# An antibody Fv against a Thiofilum LprI family protein

Target, a lysozyme inhibitor LprI family protein from Thiofilum (possibly one domain): MRILWGGLLWLTLSSYAGAANLNCTEIEKFSDDDSAIDLCLKQANDTLNRNYEQLQKRYKTSREKSTALLNMQIAWLALREAQCDLAGYNAQTKNSLMRTAQRCVVKMTLKRAHELREMP

Starting Fv: VH: EVQLVESGGGLVQPGGSLRLSCAASGYTFLFYYHHWVRQAPGKGLEWVARVYPLRGKTSYNQKFKGRFTLSVDNSKNTAYLQMNSLRAEDTAVYYCARDSLEWWGQGTLVTVSS VL: DIQMTQSPSSLSASVGDRVTITCRSSQSLDSSKGNNRLHWYQQKPGKAPKLLIYTVSYLESGVPSRFSGSGSGTDFTLTISSLQPEDFATYFCSQSNRDSITFGQGTKVEIK

The site was mostly helical. The heavy chain lay against the target's Asn49 to Gln56 and Gln73 to Glu81, while the light chain covered Ser35 to Lys42 and reached Ala19 and Gln102. Numbering is sequential along each chain. All structures and binding outcomes here were computed, not measured. Each variant was compared with the reference, the best design up to that point, which was initially the starting Fv.

## The heavy-chain and light-chain loops

Light-chain S31R+T55I+S61Y made the binder less sticky toward the target in the model. Thr55 had rested against the target's Ser35 and Asp38, but in the shifted pose isoleucine kept only Asp38. Arg31 merely grazed the target's Asp34, and Tyr61 found no lasting contact.

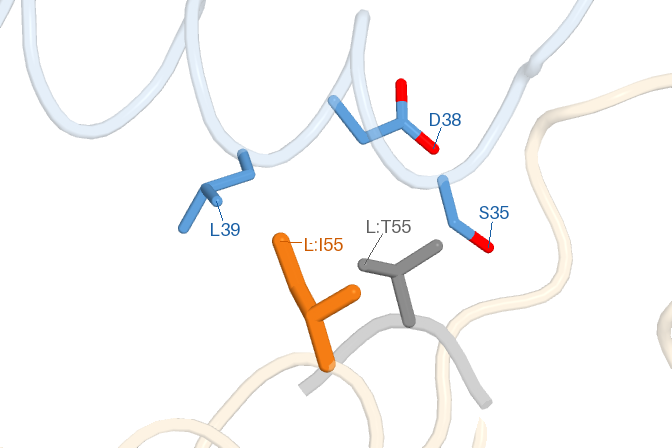
Light-chain T55I beside the target's Ser35, Asp38 and Leu39, with the old side chain gray, the new one orange and target residues blue. In every panel, a dashed line is a polar contact in that particular model; a bond that most other predictions lack is treated as absent in the text.

After heavy-chain Y27F+T28R with light-chain Y58F, predicted affinity stood far below the reference, and no reliable pose emerged. Thr28 had hydrogen-bonded to the target's Glu53 and Gln56 and lain against its Tyr52, where arginine may have been too bulky. The other changes each removed a hydroxyl.

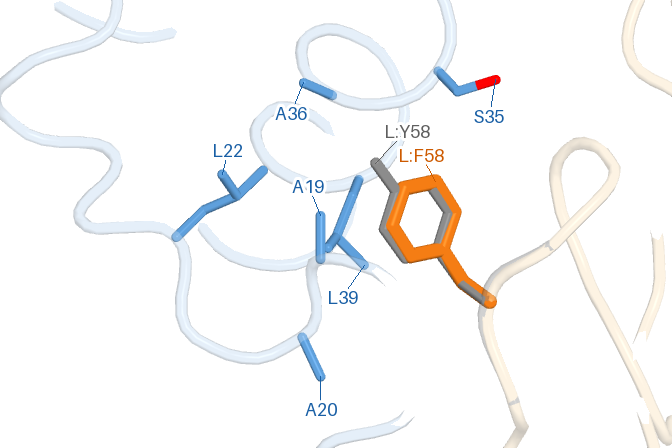
Light-chain Y58F, overlaid on the reference pose, near the target's Ala19, Ser35 and Leu39.

With heavy-chain Y52P and light-chain S31T+R37D, predicted recognition was much poorer, and the model could not place the binder with confidence. Arg37 had formed a salt bridge with the target's Asp38, so aspartate probably turned attraction into repulsion. Proline could also have distorted CDR-H2.

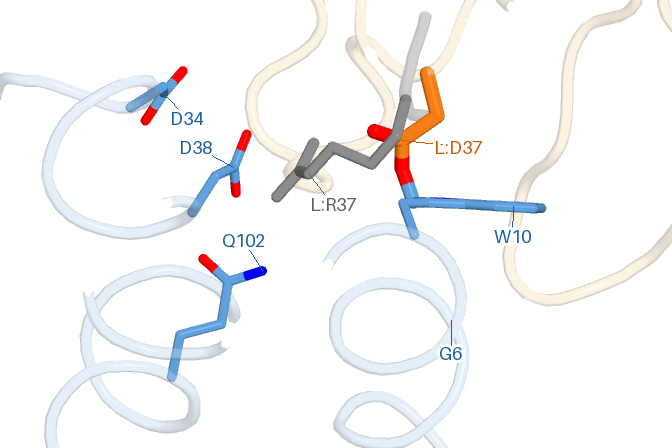
Light-chain R37D near the target's Asp34, Asp38 and Gln102.

Heavy-chain Y27F+L30I+F31V sharply reduced modelled binding and left the pose uncertain. Positions 27 and 30 had been peripheral, whereas Phe31 had nestled against the target's Tyr52, Gln73 and Leu77. Valine was plausibly too small to cover that patch.

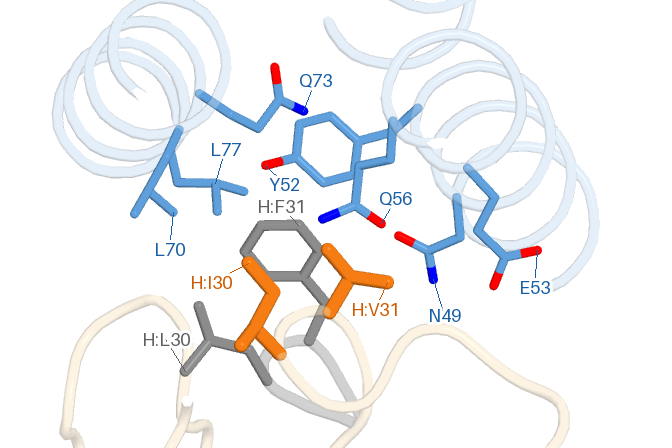
Heavy-chain L30I+F31V near the target's Tyr52, Leu70, Gln73 and Leu77.

The variant with heavy-chain Y32Q and light-chain N35Q+Y54A showed greatly reduced predicted binding, without a dependable pose. Three contacts were altered at once: Tyr32 had hydrogen-bonded to the target's Asn49, Asn35 to its Gln102, and framework Tyr54 had leaned on its Asp38 and Lys42. No single change could be blamed.

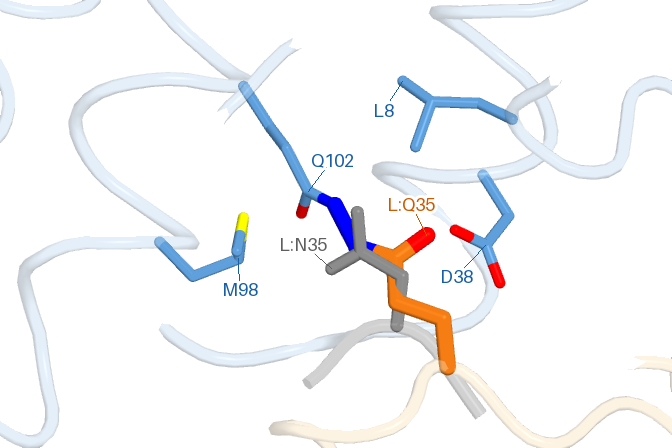
Light-chain N35Q near the target's Asp38, Met98 and Gln102.

## In and around CDR-L2

Light-chain S32A+Y58L+S61W was predicted to keep roughly the reference's affinity. Leu58 retained the target's Ser35 and Leu39 but lost Ala19, while Ala32 met the target's Asn95 and Trp61 its Ser15. The pose shifted, bringing the heavy chain against the target's Trp5 and Leu11, so gains may have offset losses. The reference was retained.

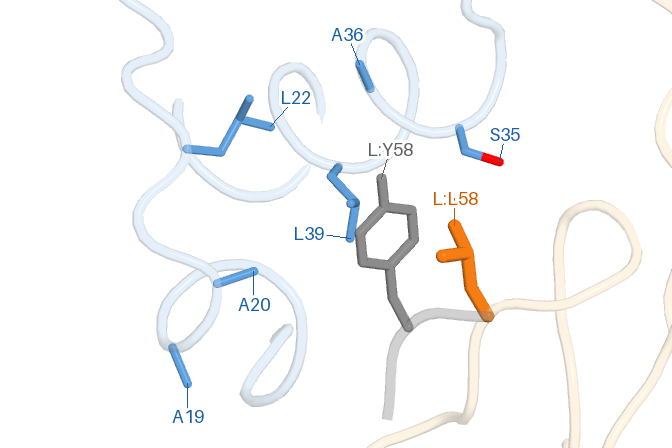
Light-chain Y58L near the target's Ala19, Ser35 and Leu39.

Heavy-chain R55K with light-chain S31G+Y54Q left the modelled binder about as sticky as before, and was not carried forward. Lysine preserved the salt bridge to the target's Glu81, suggesting that either positive side chain could serve. In the shifted pose, Gln54 kept the target's Lys42 but lost Asp38, and position 31 remained marginal.

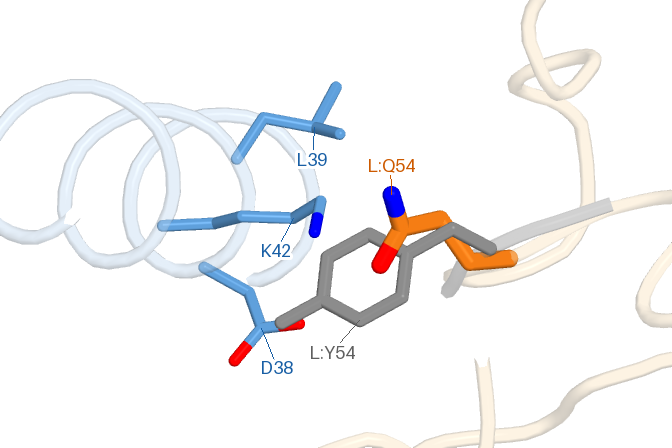
Light-chain Y54Q beside the target's Asp38, Leu39 and Lys42.

Predicted affinity after light-chain Y58K+L59H+S61Y fell well below the reference, with no trustworthy pose. Of the three original residues, only Tyr58 had held steady contacts, with the target's Ala19, Ser35 and Leu39. A charged lysine probably suited that largely nonpolar surface poorly.

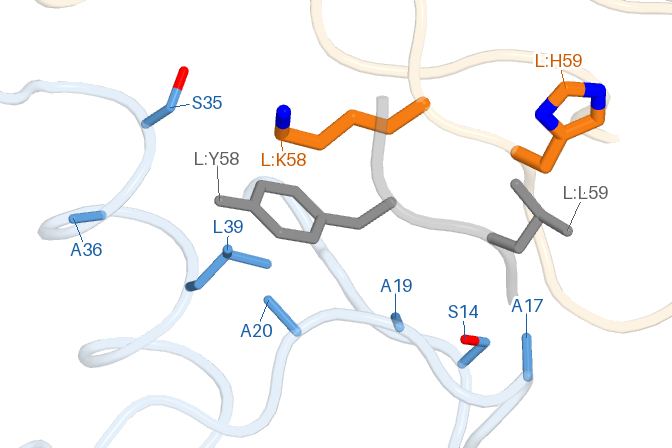
Light-chain Y58K+L59H near the target's Ala17, Ala19, Ser35 and Leu39.

## The light chain at the target's Asp34 and Asp38

In the light-chain S32G+R37F+S61I variant, modelled recognition was far poorer and the pose unresolved. Neither serine had contributed much contact. Phenylalanine replaced Arg37's salt bridge to the target's Asp38 with a bulky nonpolar ring, a likely mismatch beside a carboxylate.

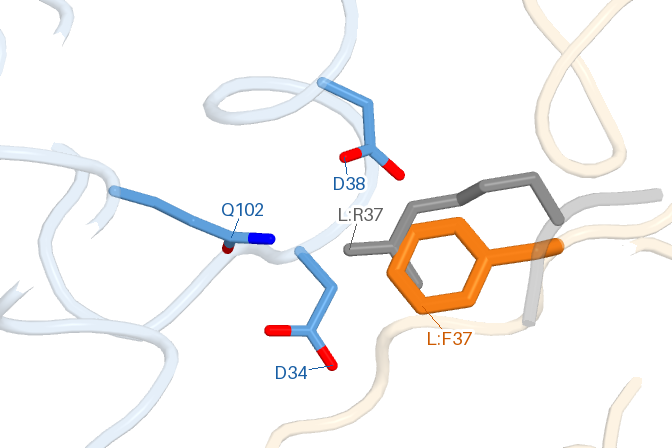
Light-chain R37F, overlaid on the reference pose, near the target's Asp34 and Asp38.

Heavy-chain Y27N with light-chain R37G+R98Q improved predicted binding, and this variant became the reference. Tyr27 had only brushed the target's Glu53, whereas Asn27 lay against Glu53 and Gln56 and made a backbone hydrogen bond to Gln56. Gly37 gave up the salt bridge to the target's Asp38, and position 98 stayed marginal.

The pose also moved. Heavy-chain Thr28 lost its bond to the target's Gln56 and settled against Asn49, heavy-chain Tyr32 gained a hydrogen bond to the target's Asp46, and heavy-chain Glu102 paired with the target's Lys42. The salt bridge at light-chain 37 was thus dispensable here, perhaps because glycine left room for the shift.

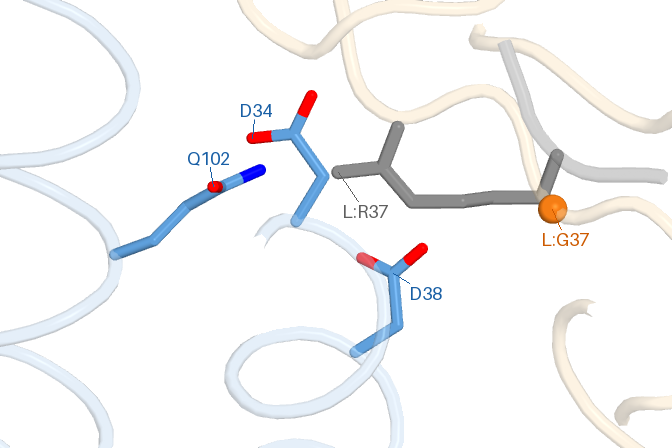
Light-chain R37G near the target's Asp34, Asp38 and Gln102.

The variant with heavy-chain G26L and light-chain G37Y+Y58F showed much weaker predicted binding and no credible pose. The glycines had sat just within reach of the target's Glu53 and Asp38, respectively, so large replacements may have crowded the interface or strained the loops. Tyr58, then against the target's Ser35, Ala36 and Leu39, also lost its hydroxyl.

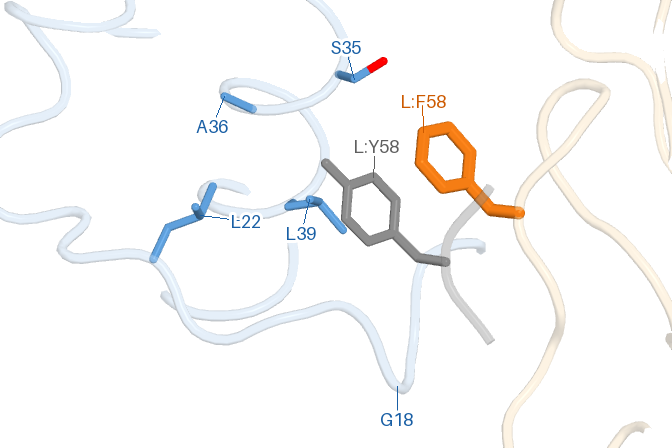
Light-chain Y58F near the target's Ser35, Ala36 and Leu39.

Light-chain S31F+G34A+T55M was predicted to lose affinity. In the reference, Ser31 had hydrogen-bonded to the target's Asp34, and Thr55 to its Ser35 and Asp38. The pose shifted and all these bonds disappeared, consistent with both replacements lacking a hydroxyl. Ala34 made no steady contact.

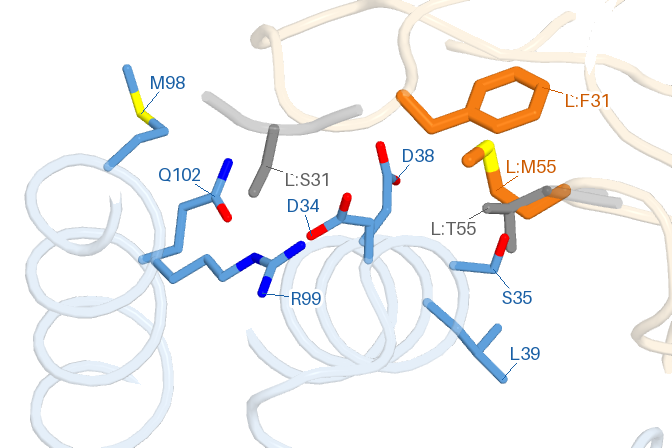
Light-chain S31F+T55M near the target's Asp34, Ser35, Asp38 and Leu39.

Light-chain S31R+G34P+S57Y made the modelled binder stickier, and all three changes entered the reference. Where serine had engaged only the target's Asp34, Arg31 formed salt bridges with both Asp34 and Asp38 and hydrogen-bonded to the Asp34 backbone. Pro34 settled onto the target's Met98 and Tyr57 onto its Ser35. As the pose adjusted, light-chain Tyr54 met the target's Asp38 and Thr55 added a hydrogen bond to its Ser35.

The same arginine had hardly reached Asp34 in the first variant. Its usefulness may have depended on the new pose, on proline shaping the loop, or on the removal of nearby Arg37.

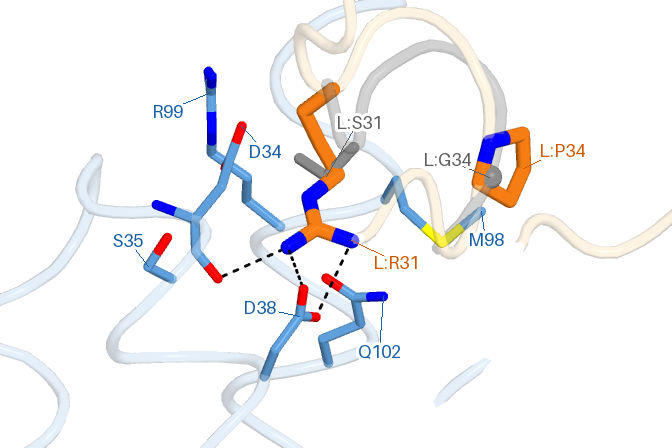
Light-chain S31R+G34P near the target's Asp34, Asp38, Met98 and Arg99.

## CDR-H1 and the light-chain contacts

Computed affinity after heavy-chain N27Y with light-chain R31Q+Y58G stood far below the reference, and the pose became unreliable. The changes removed Asn27 from beside the target's Gln56, the charge that had paired with its two aspartates, and the ring covering its Leu22, Ser35, Ala36 and Leu39. Any of these could have mattered.

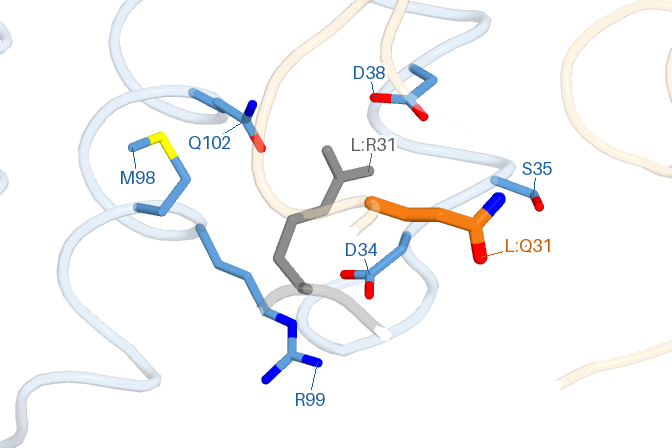
Light-chain R31Q, overlaid on the reference pose, near the target's Asp34 and Asp38.

With heavy-chain F31V and light-chain Y58L+L59E, predicted recognition was much poorer, with no convincing pose. Valine again replaced the ring against the target's Tyr52 and Leu77, and glutamate put a charge where Leu59 had come to rest on the target's Ala17 and Gly18. Leu58 had been tolerated in another background, making the other two changes likelier causes.

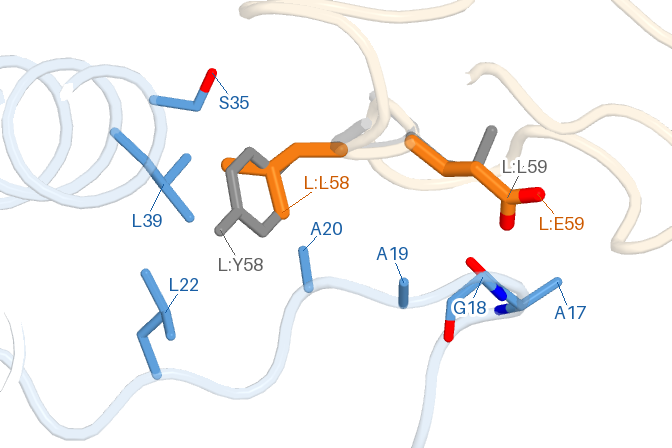
Light-chain Y58L+L59E, overlaid on the reference pose, near the target's Ala17, Gly18, Leu22 and Leu39.

Heavy-chain Y32R with light-chain T55I+Y57F greatly reduced predicted binding, and no confident placement was found. Tyr32 had hydrogen-bonded to the target's Asp46 and Asn49, and Thr55 to its Ser35 and Asp38. Isoleucine could not supply threonine's side-chain bonds, and arginine may have fitted less well than the ring. Tyr57, beside the target's Ser35, lost only its hydroxyl.

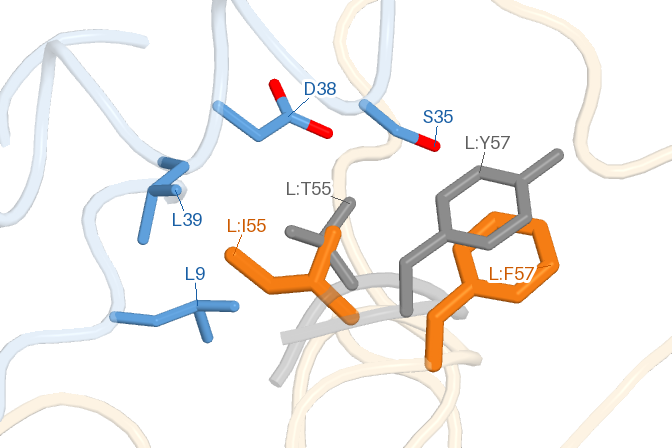
Light-chain T55I+Y57F near the target's Ser35, Asp38 and Leu39.

## The interface as a whole

The best design carried heavy-chain Y27N and light-chain S31R+G34P+R37G+S57Y+R98Q. It was predicted to bind far better than the starting Fv, with a confidently modelled interface.

Final Fv: VH: EVQLVESGGGLVQPGGSLRLSCAASGNTFLFYYHHWVRQAPGKGLEWVARVYPLRGKTSYNQKFKGRFTLSVDNSKNTAYLQMNSLRAEDTAVYYCARDSLEWWGQGTLVTVSS VL: DIQMTQSPSSLSASVGDRVTITCRSSQSLDRSKPNNGLHWYQQKPGKAPKLLIYTVYYLESGVPSRFSGSGSGTDFTLTISSLQPEDFATYFCSQSNQDSITFGQGTKVEIK

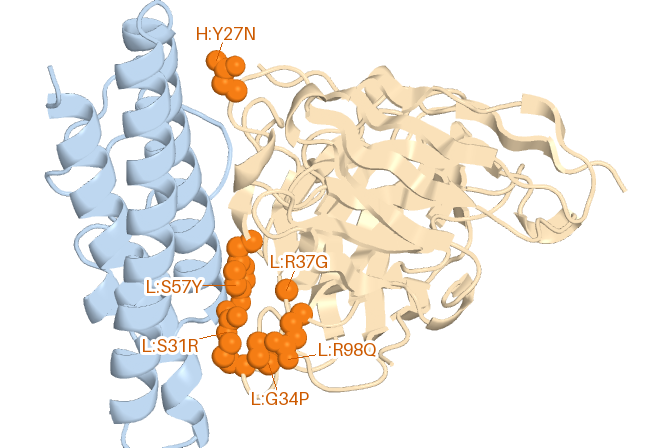
The final complex, with the target pale blue, the binder pale orange and side chains that differ from the start as orange spheres.

Because changes came in groups, individual preferences were inferred. In the heavy chain, the predictions favored an aromatic ring at 31 against the target's Tyr52 and Leu77, tyrosine at 32 for its Asp46 and Asn49, and asparagine at 27 beside its Gln56. Arginine or lysine at 55 suited the target's Glu81. Acidic residues at 99 and 102 paired with the target's Lys42, although both also lay close to its like-charged Asp46.

In the light chain, they favored arginine at 31 for the target's Asp34 and Asp38, in the company of proline at 34 and glycine at 37. The small hydroxyl-bearing Thr55 suited the target's Ser35 and Asp38. Tyrosines at 54, 57 and 58 and leucine at 59 covered the surface from the target's Lys42 and Leu39 to its Ala17.

The predictions argued against shrinking heavy-chain Phe31, placing an acid or aromatic ring at light-chain 37, making light-chain 55 nonpolar, or putting charge at light-chain 58 or 59.